# Reading a minibinder interface on a bacterial pyrophosphokinase

The binder covers a patch of bacterial 2-amino-4-hydroxy-6-hydroxymethyldihydropteridine pyrophosphokinase where a helix lies beside strands and loops, with hydrophobic side chains bordered by charged ones. The structures and effects on binding described here all come from computation, not experiment.

Target sequence: MTEAEYSCLDHVSGIISYIGIGSNLGNPVEMCLDAVRRIASVDGIALLRCSSLYRTEPFGLKNQDWFVNAVAEVRTSLSARKLLQTLMQIEREMGRVREIHWGPRVIDLDILLFGQEVIKEDDLVIPHPELHKRRFVLVPLNELASYAIHPAFGVSVKGLMQRLQDDSRVERISIT

Starting design, a 73-residue minibinder: QDDDDDDDLADLINRAIQLIIEAQDIMRSDDSIAERLRRLRRFRRRVREDDNDLMYLVYNDITSHITRLERRL

Predicted structure:
Amino acid sequence: MTEAEYSCLDHVSGIISYIGIGSNLGNPVEMCLDAVRRIASVDGIALLRCSSLYRTEPFGLKNQDWFVNAVAEVRTSLSARKLLQTLMQIEREMGRVREIHWGPRVIDLDILLFGQEVIKEDDLVIPHPELHKRRFVLVPLNELASYAIHPAFGVSVKGLMQRLQDDSRVERISIT
Amino acid sequence: QDDDDDDDLADLINRAIQLIIEAQDIMRSDDSIAERLRRLRRFRRRVREDDNDLMYLVYNDITSHITRLERRL
């Protein structure tokens, strides 16, 4: 992009948002990447970066499917409500069965942060309530945005990582 | 090292993500519709020739962009 093009985007630039991505069904690596692709294709969303993919072992029961988690950093002109609706639509398109309360979910998409907004509505809570509690959220988020501030706590993502009491294993997916 | 394909999963994932971003950048460029189509078609051919197992996701993404632009001609 040219320098002039960047200057124009500053006037109509969207909000930086971080989207949590998780899957434990089918081929979860491919599902997470397909979710990233679908997010990047939405009008009003520009994918800026995506974290490494991470594998999380199930707690307690060893025969449960493994999770794959990642975080996408986007710039969006959508409102937080519209972003939520868009992410829910992507989840549906990827195979969620809507008429079954606990039906199989191929992908989970969550708004972690939306600029510096604090929103507490029945079906929209930002920052995400689990953000500061789970290594599978904080590890990939910290990879992208260690200095981002949690607007409700006034603490950076790095600071939240240092305070974290979750001992679960979260391992970056890599192959020797 | 030249005969290492892209079977390191982390490298395959990072490559696929970078290519998704590259296609998005072409779509958002100031180029004319015709020029963006030319760039995307060349890009898609390059992706089809890539041995990376995740490239079908990128190929499908580029095809969606191309289809969207073709409706505007």

Initially, the binder's first helix runs across target L33, R37, L47 and their neighbours, while its third helix meets target E30, L33, D34, R37 and S41. Every edit is to the binder, and each variant is compared with its parent, the best design so far.

## 1. D61→E

Gain, loss or no change from D61→E? A large predicted loss.

In the third helix, D61 lies against target R37 and hydrogen-bonds to target S41. Glutamate keeps the charge but reaches one carbon farther, and the variant has no reliable placement on the target. The longer side chain may fit this spot poorly.

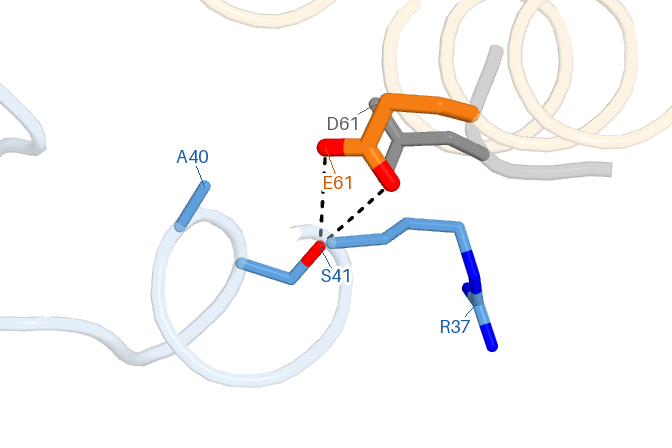
D61→E near target R37, A40 and S41, with the old side chain gray, the new one orange and target residues blue. Each close-up shows one of several predicted models, with close polar atoms joined by dashes; the text counts only contacts that most of the models share.

## 2. D61→N

Is D61→N harmful or helpful? Very harmful, the prediction says.

Asparagine is about the size of aspartate but neutral, and again no dependable complex emerges. Together with the glutamate result, this suggests that this parent favors a side chain both short and acidic beside the positive target R37.

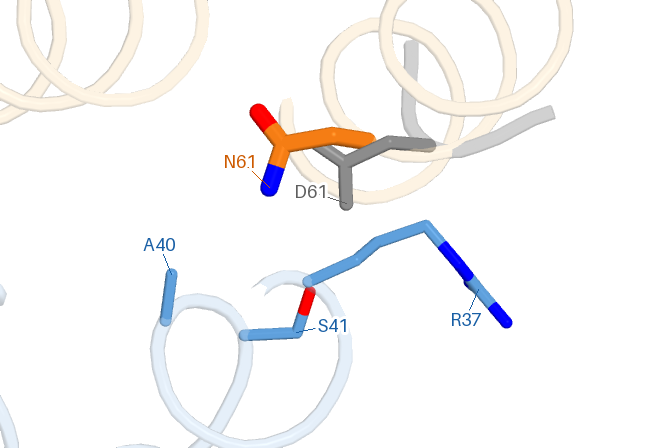
D61→N beside target R37, A40 and S41.

## 3. Q24→M

True or false: the Q24→M variant binds the target less tightly than the parent does. True; it is predicted to bind less tightly.

Q24, in the first helix, rests on target A46 and L47 and hydrogen-bonds to the L47 backbone. Methionine has no amide to make that bond, which may explain the loss, though the variant's position on the target is uncertain.

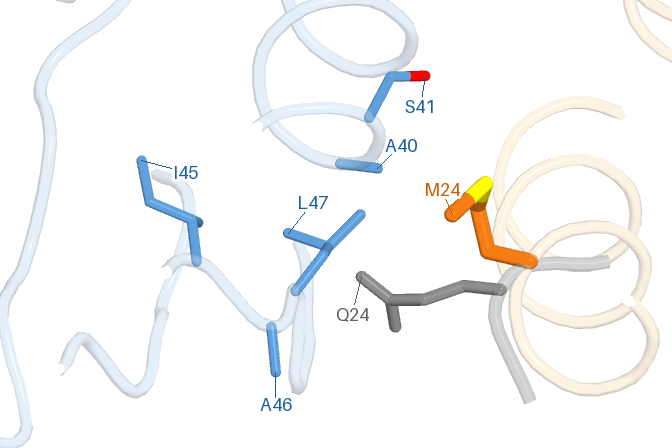
Q24→M with target A40, S41, I45, A46 and L47.

## 4. A10→M

Would the A10→M variant bind weaker than the parent, or stronger? Much weaker, by the model's estimate.

A10, early in the first helix, only grazes target I173 and S174. With methionine, the binder finds no convincing placement. A long hydrophobic side chain perhaps crowds this target loop.

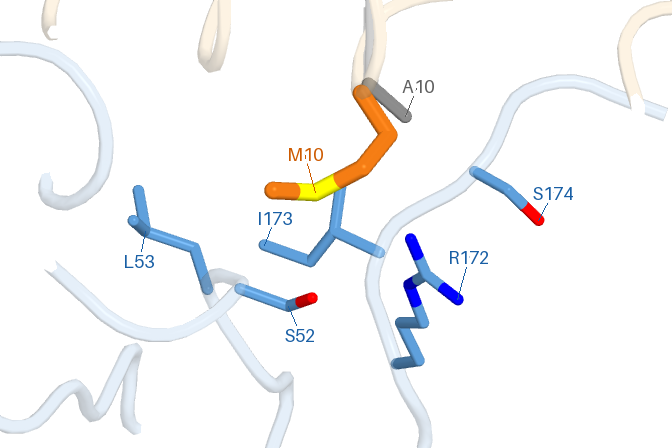
A10→M near target S52, L53, R172, I173 and S174.

## 5. I17→V and R28→A

Is binding better after I17→V and R28→A, or not? It is not; predicted binding is worse.

Both sit in the first helix. I17 contacts target L33 and C50, whereas the smaller valine meets target L47 instead. R28 leans on target A46, but alanine keeps no lasting contact. Either shortening could be responsible.

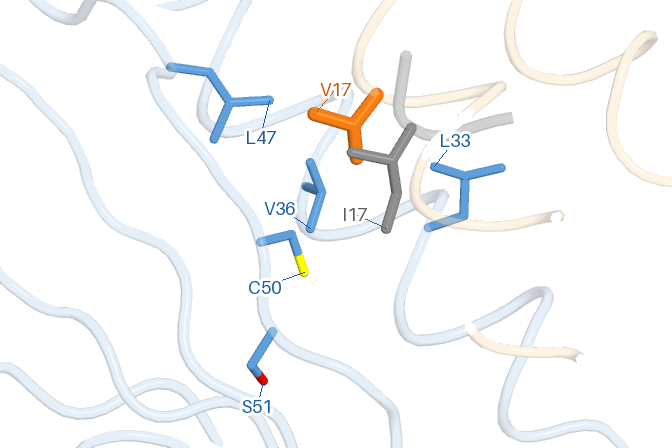
I17→V among target L33, V36, L47, C50 and S51.

## 6. D61→R and R68→Y

Do D61→R and R68→Y bring a gain, a loss or no change? A large computed loss.

Arginine at 61 puts a long, positive side chain where aspartate met target R37 and S41. Farther along the third helix, tyrosine replaces an arginine that only brushes target S41. The resulting complex is too uncertain to read. Repulsion from target R37 is plausible, but the edits cannot be separated.

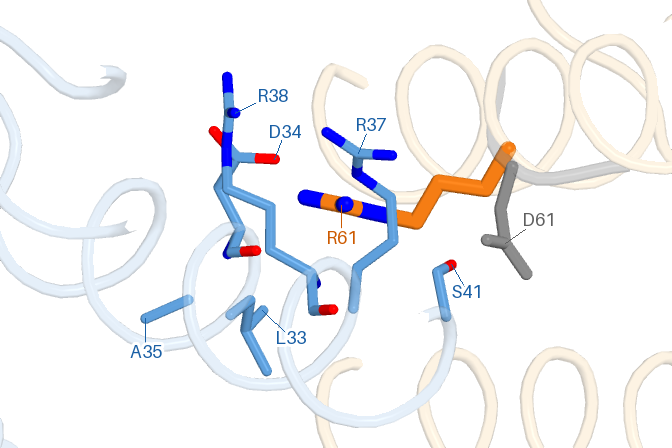
D61→R, with the variant laid onto the parent's pose, near target L33, D34, A35, R37, R38 and S41.

## 7. I20→F

Is I20→F harmful or helpful? Helpful, according to the model.

In the first helix, I20 contacts target R37. Phenylalanine keeps that contact and also reaches target L33, so its broad ring probably covers more of the target helix's hydrophobic surface. Elsewhere, binder D61 gains a salt bridge with target R37, while binder L57 leaves target L33. This variant becomes the parent.

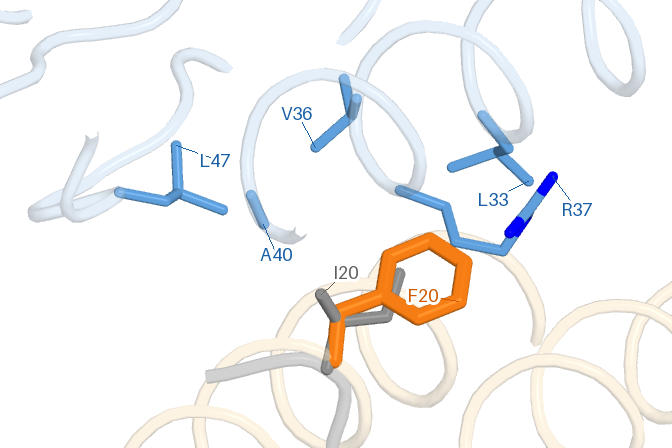
I20→F among target L33, V36, R37, A40 and L47.

## 8. L9→V

True or false: the L9→V variant binds less tightly than the parent. True; it is expected to bind far less tightly.

In this parent, L9 of the first helix just skims target V29. Valine instead skims target I173, and the binder shifts. Such faint contacts do not explain so large a loss, though valine's lower preference for helices may contribute.

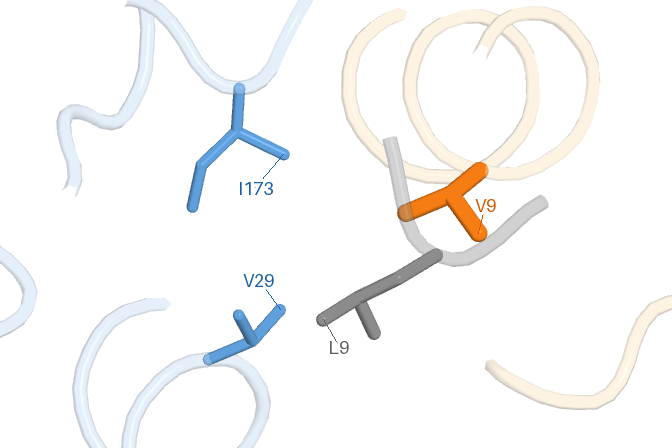
L9→V with target V29 and I173.

## 9. D11→N and I21→V

Would the variant with D11→N and I21→V bind weaker or stronger? Far weaker, as modelled.

Both edits lie in the first helix. D11 has no persistent target contact, while I21 sits against target L47. The variant lacks a trustworthy placement. Trimming a carbon from the hydrophobic contact is a reasonable suspect, but removing the charge at 11 may also matter.

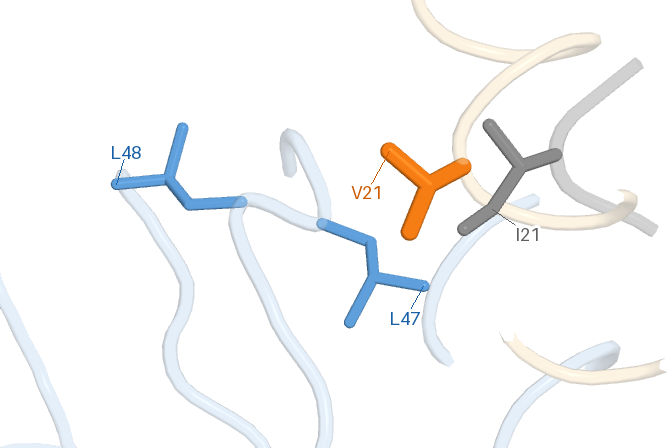
I21→V beside target L47 and L48.

## 10. A10→G and F20→L

Is binding better after A10→G and F20→L, or not? No, it is predicted to be much worse.

A10 now nestles against target S174 and I175, and F20 covers target L33 and R37. Glycine removes a methyl group and tends to loosen helices, while leucine gives up the aromatic ring. No clear binding position remains, and either edit could be the cause.

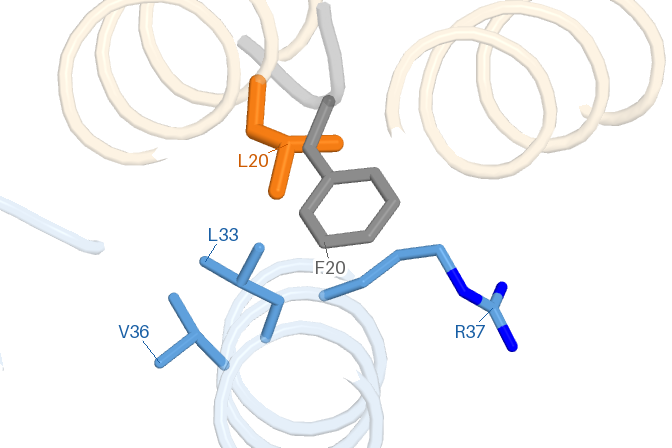
F20→L facing target L33, V36 and R37.

## 11. A10→G and I21→V

Gain, loss or no change from A10→G with I21→V? A large loss in computed binding.

The edits shrink the side chains that meet target S174 and I175 at one site and target L47 at the other, and the model cannot place the binder with confidence. Each edit has now appeared in another losing pair, but neither has been tested alone.

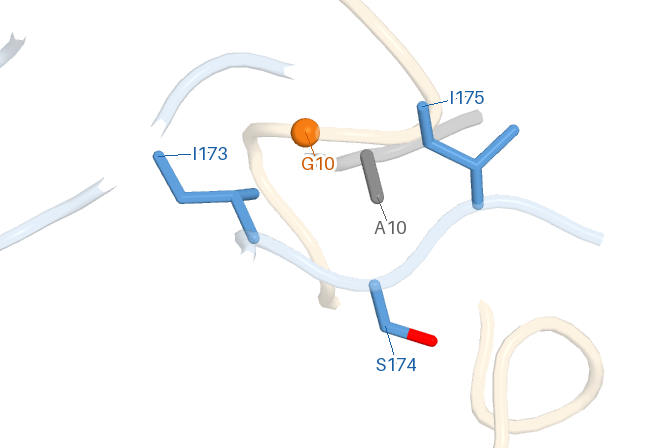
A10→G, with the variant laid onto the parent's pose, near target I173, S174 and I175.

## 12. I17→A

Is I17→A harmful or helpful? Strongly harmful in the prediction.

I17 fills the space against target L33 and C50. Alanine removes most of that bulk and leaves no reliable complex. This single edit suggests that the middle of the first helix needs a substantial hydrophobic side chain, consistent with the earlier loss involving valine.

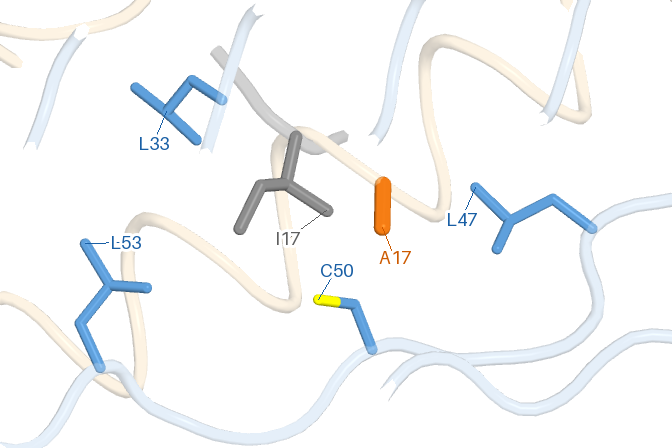
I17→A among target L33, L47, C50 and L53.

## 13. N14→Q

True or false: the N14→Q variant binds less tightly than the parent. False; it is predicted to bind far more tightly.

N14, in the first helix, makes no steady contact. Glutamine hydrogen-bonds to the backbone of target C50 and S51, probably because its extra carbon brings the amide within reach.

The binder also shifts. Its L9 gains a backbone-to-backbone hydrogen bond with target S174 and contacts target I175. Binder L57 trades target D34 for L33, and binder L54 loses target E30. This variant is the new parent.

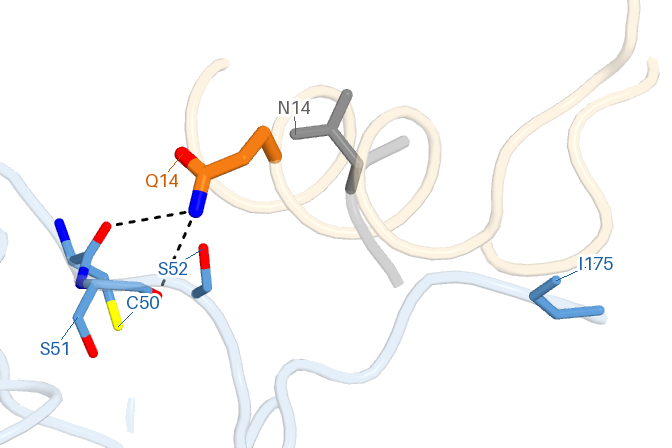
N14→Q near target C50, S51, S52 and I175.

## 14. L54→A

Would the L54→A variant bind weaker or stronger? Much weaker, the computation indicates.

From the loop before the third helix, L54 presses on target L33, a contact that alanine does not hold. Binder L9 and A10 also lose their contacts with target S174, and binder Y56 loses its hydrogen bond to target E30. The leucine may therefore steady the wider interface.

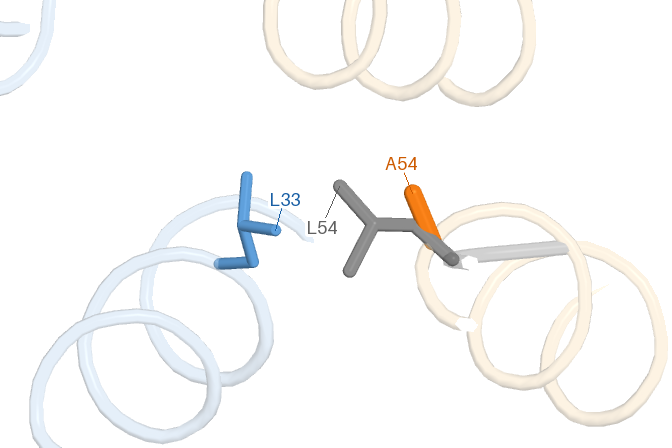
L54→A opposite target L33.

## 15. A16→V and N60→K

Is binding better after A16→V and N60→K, or not? Better, yes, as predicted by the model.

Neither original residue holds a target contact. V16, in the first helix, lightly touches target L33. K60, in the third, forms a salt bridge with target D34 and lies along target R37, although this brings it near the like charges of target R37 and R38.

Binder F20 adds target V36 and binder L54 regains target E30, while binder D61 loses its salt bridge to target R37. The lysine's charge pairing is an appealing explanation, but neither edit is isolated. Both pass into the new parent.

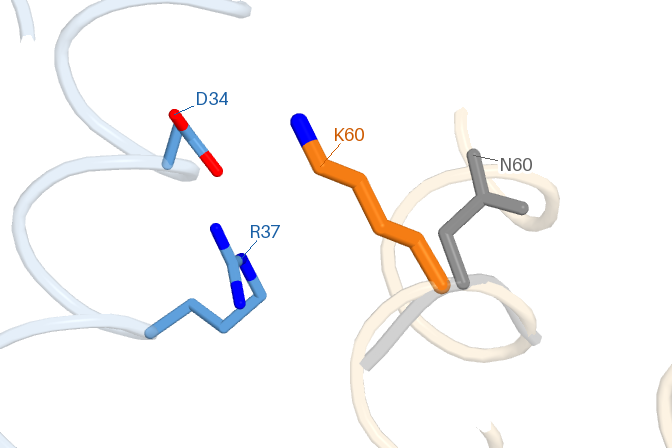
N60→K beside target D34 and R37.

## 16. L57→H

Gain, loss or no change from L57→H? A predicted loss.

L57, in the third helix, lies on target L33 and D34. Histidine keeps L33 but meets target E30 in place of D34. Farther away, binder D8 and L9 lose their backbone hydrogen bonds with target S174, and binder L9 leaves target T176. A polar ring probably suits this partly hydrophobic spot less well than leucine.

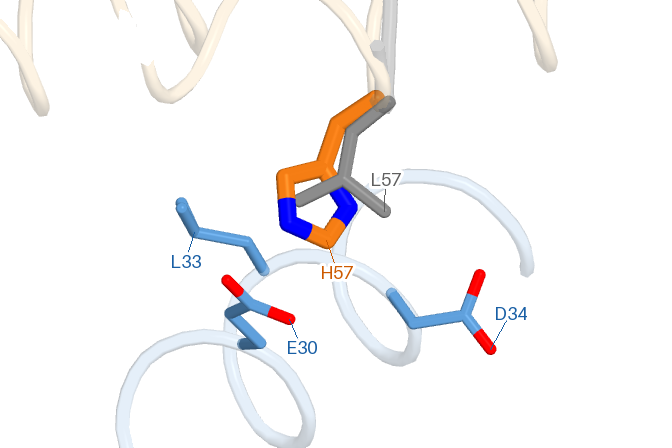
L57→H with target E30, L33 and D34.

## 17. A10→D and D61→A

Are A10→D and D61→A together harmful or helpful? Neither, apparently; computed binding is about the same.

Aspartate at 10 keeps the contact with target S174 and adds a salt bridge to target R172. Alanine at 61 still touches target R37. Binder D7 gains a backbone hydrogen bond with target S174, binder I13 reaches target V29, and binder R68 bonds to the target S41 backbone. However, binder Q14 loses its bonds to the target C50 and S51 backbone, as does binder R28 with target I45.

Gains and losses may cancel. Aspartate at 61 appears dispensable in this combination, and the parent stays.

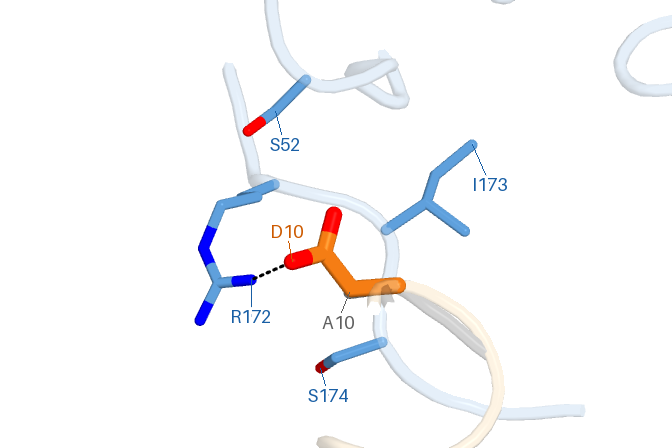
A10→D near target S52, R172, I173 and S174.

## The best design

The best design comes from variant 15 and carries N14→Q, A16→V, I20→F and N60→K. It is predicted to bind far better than the starting design, with a confidently modelled interface.

Final sequence: QDDDDDDDLADLIQRVIQLFIEAQDIMRSDDSIAERLRRLRRFRRRVREDDNDLMYLVYKDITSHITRLERRL

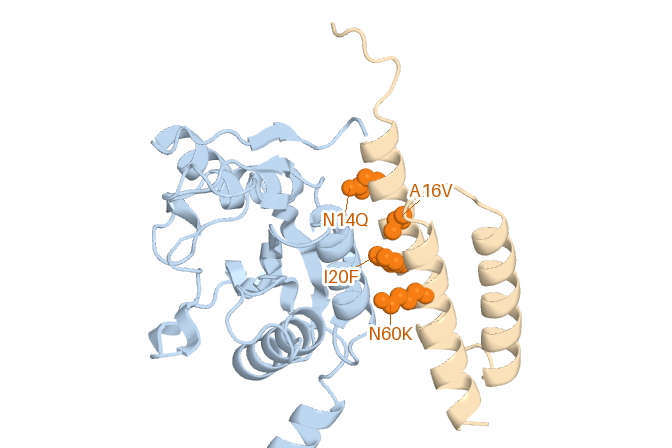
The whole final complex, with the target pale blue, the binder pale orange and side chains that differ from the start as orange spheres.

## What this target wants

The predictions favor substantial hydrophobic side chains around target L33 and its neighbours. Binder I17 and L54 suffer when cut to alanine, leucine beats histidine at 57, and phenylalanine beats isoleucine at 20, finally lying on target V36 and R37. Binder I13 and I21 complete this surface, though neither is edited alone.

They also favor polar groups that reach the target backbone: binder Q14 for target C50 and S51, and binder Q24 for target L47. Near the target's C-terminus, binder L9 contacts target I173, I175 and T176, and the backbone of binder D8 and L9 bonds to target S174. Binder K60 pairs with target D34, although its benefit is seen only alongside V16.

The models argue against valine at binder position 9, methionine at 10 or 24, and glutamate or asparagine at 61, at least in the parents tested. Glycine at 10, valine at 17 or 21, leucine at 20 and arginine at 61 appear only in losing pairs, so the case against each is less certain.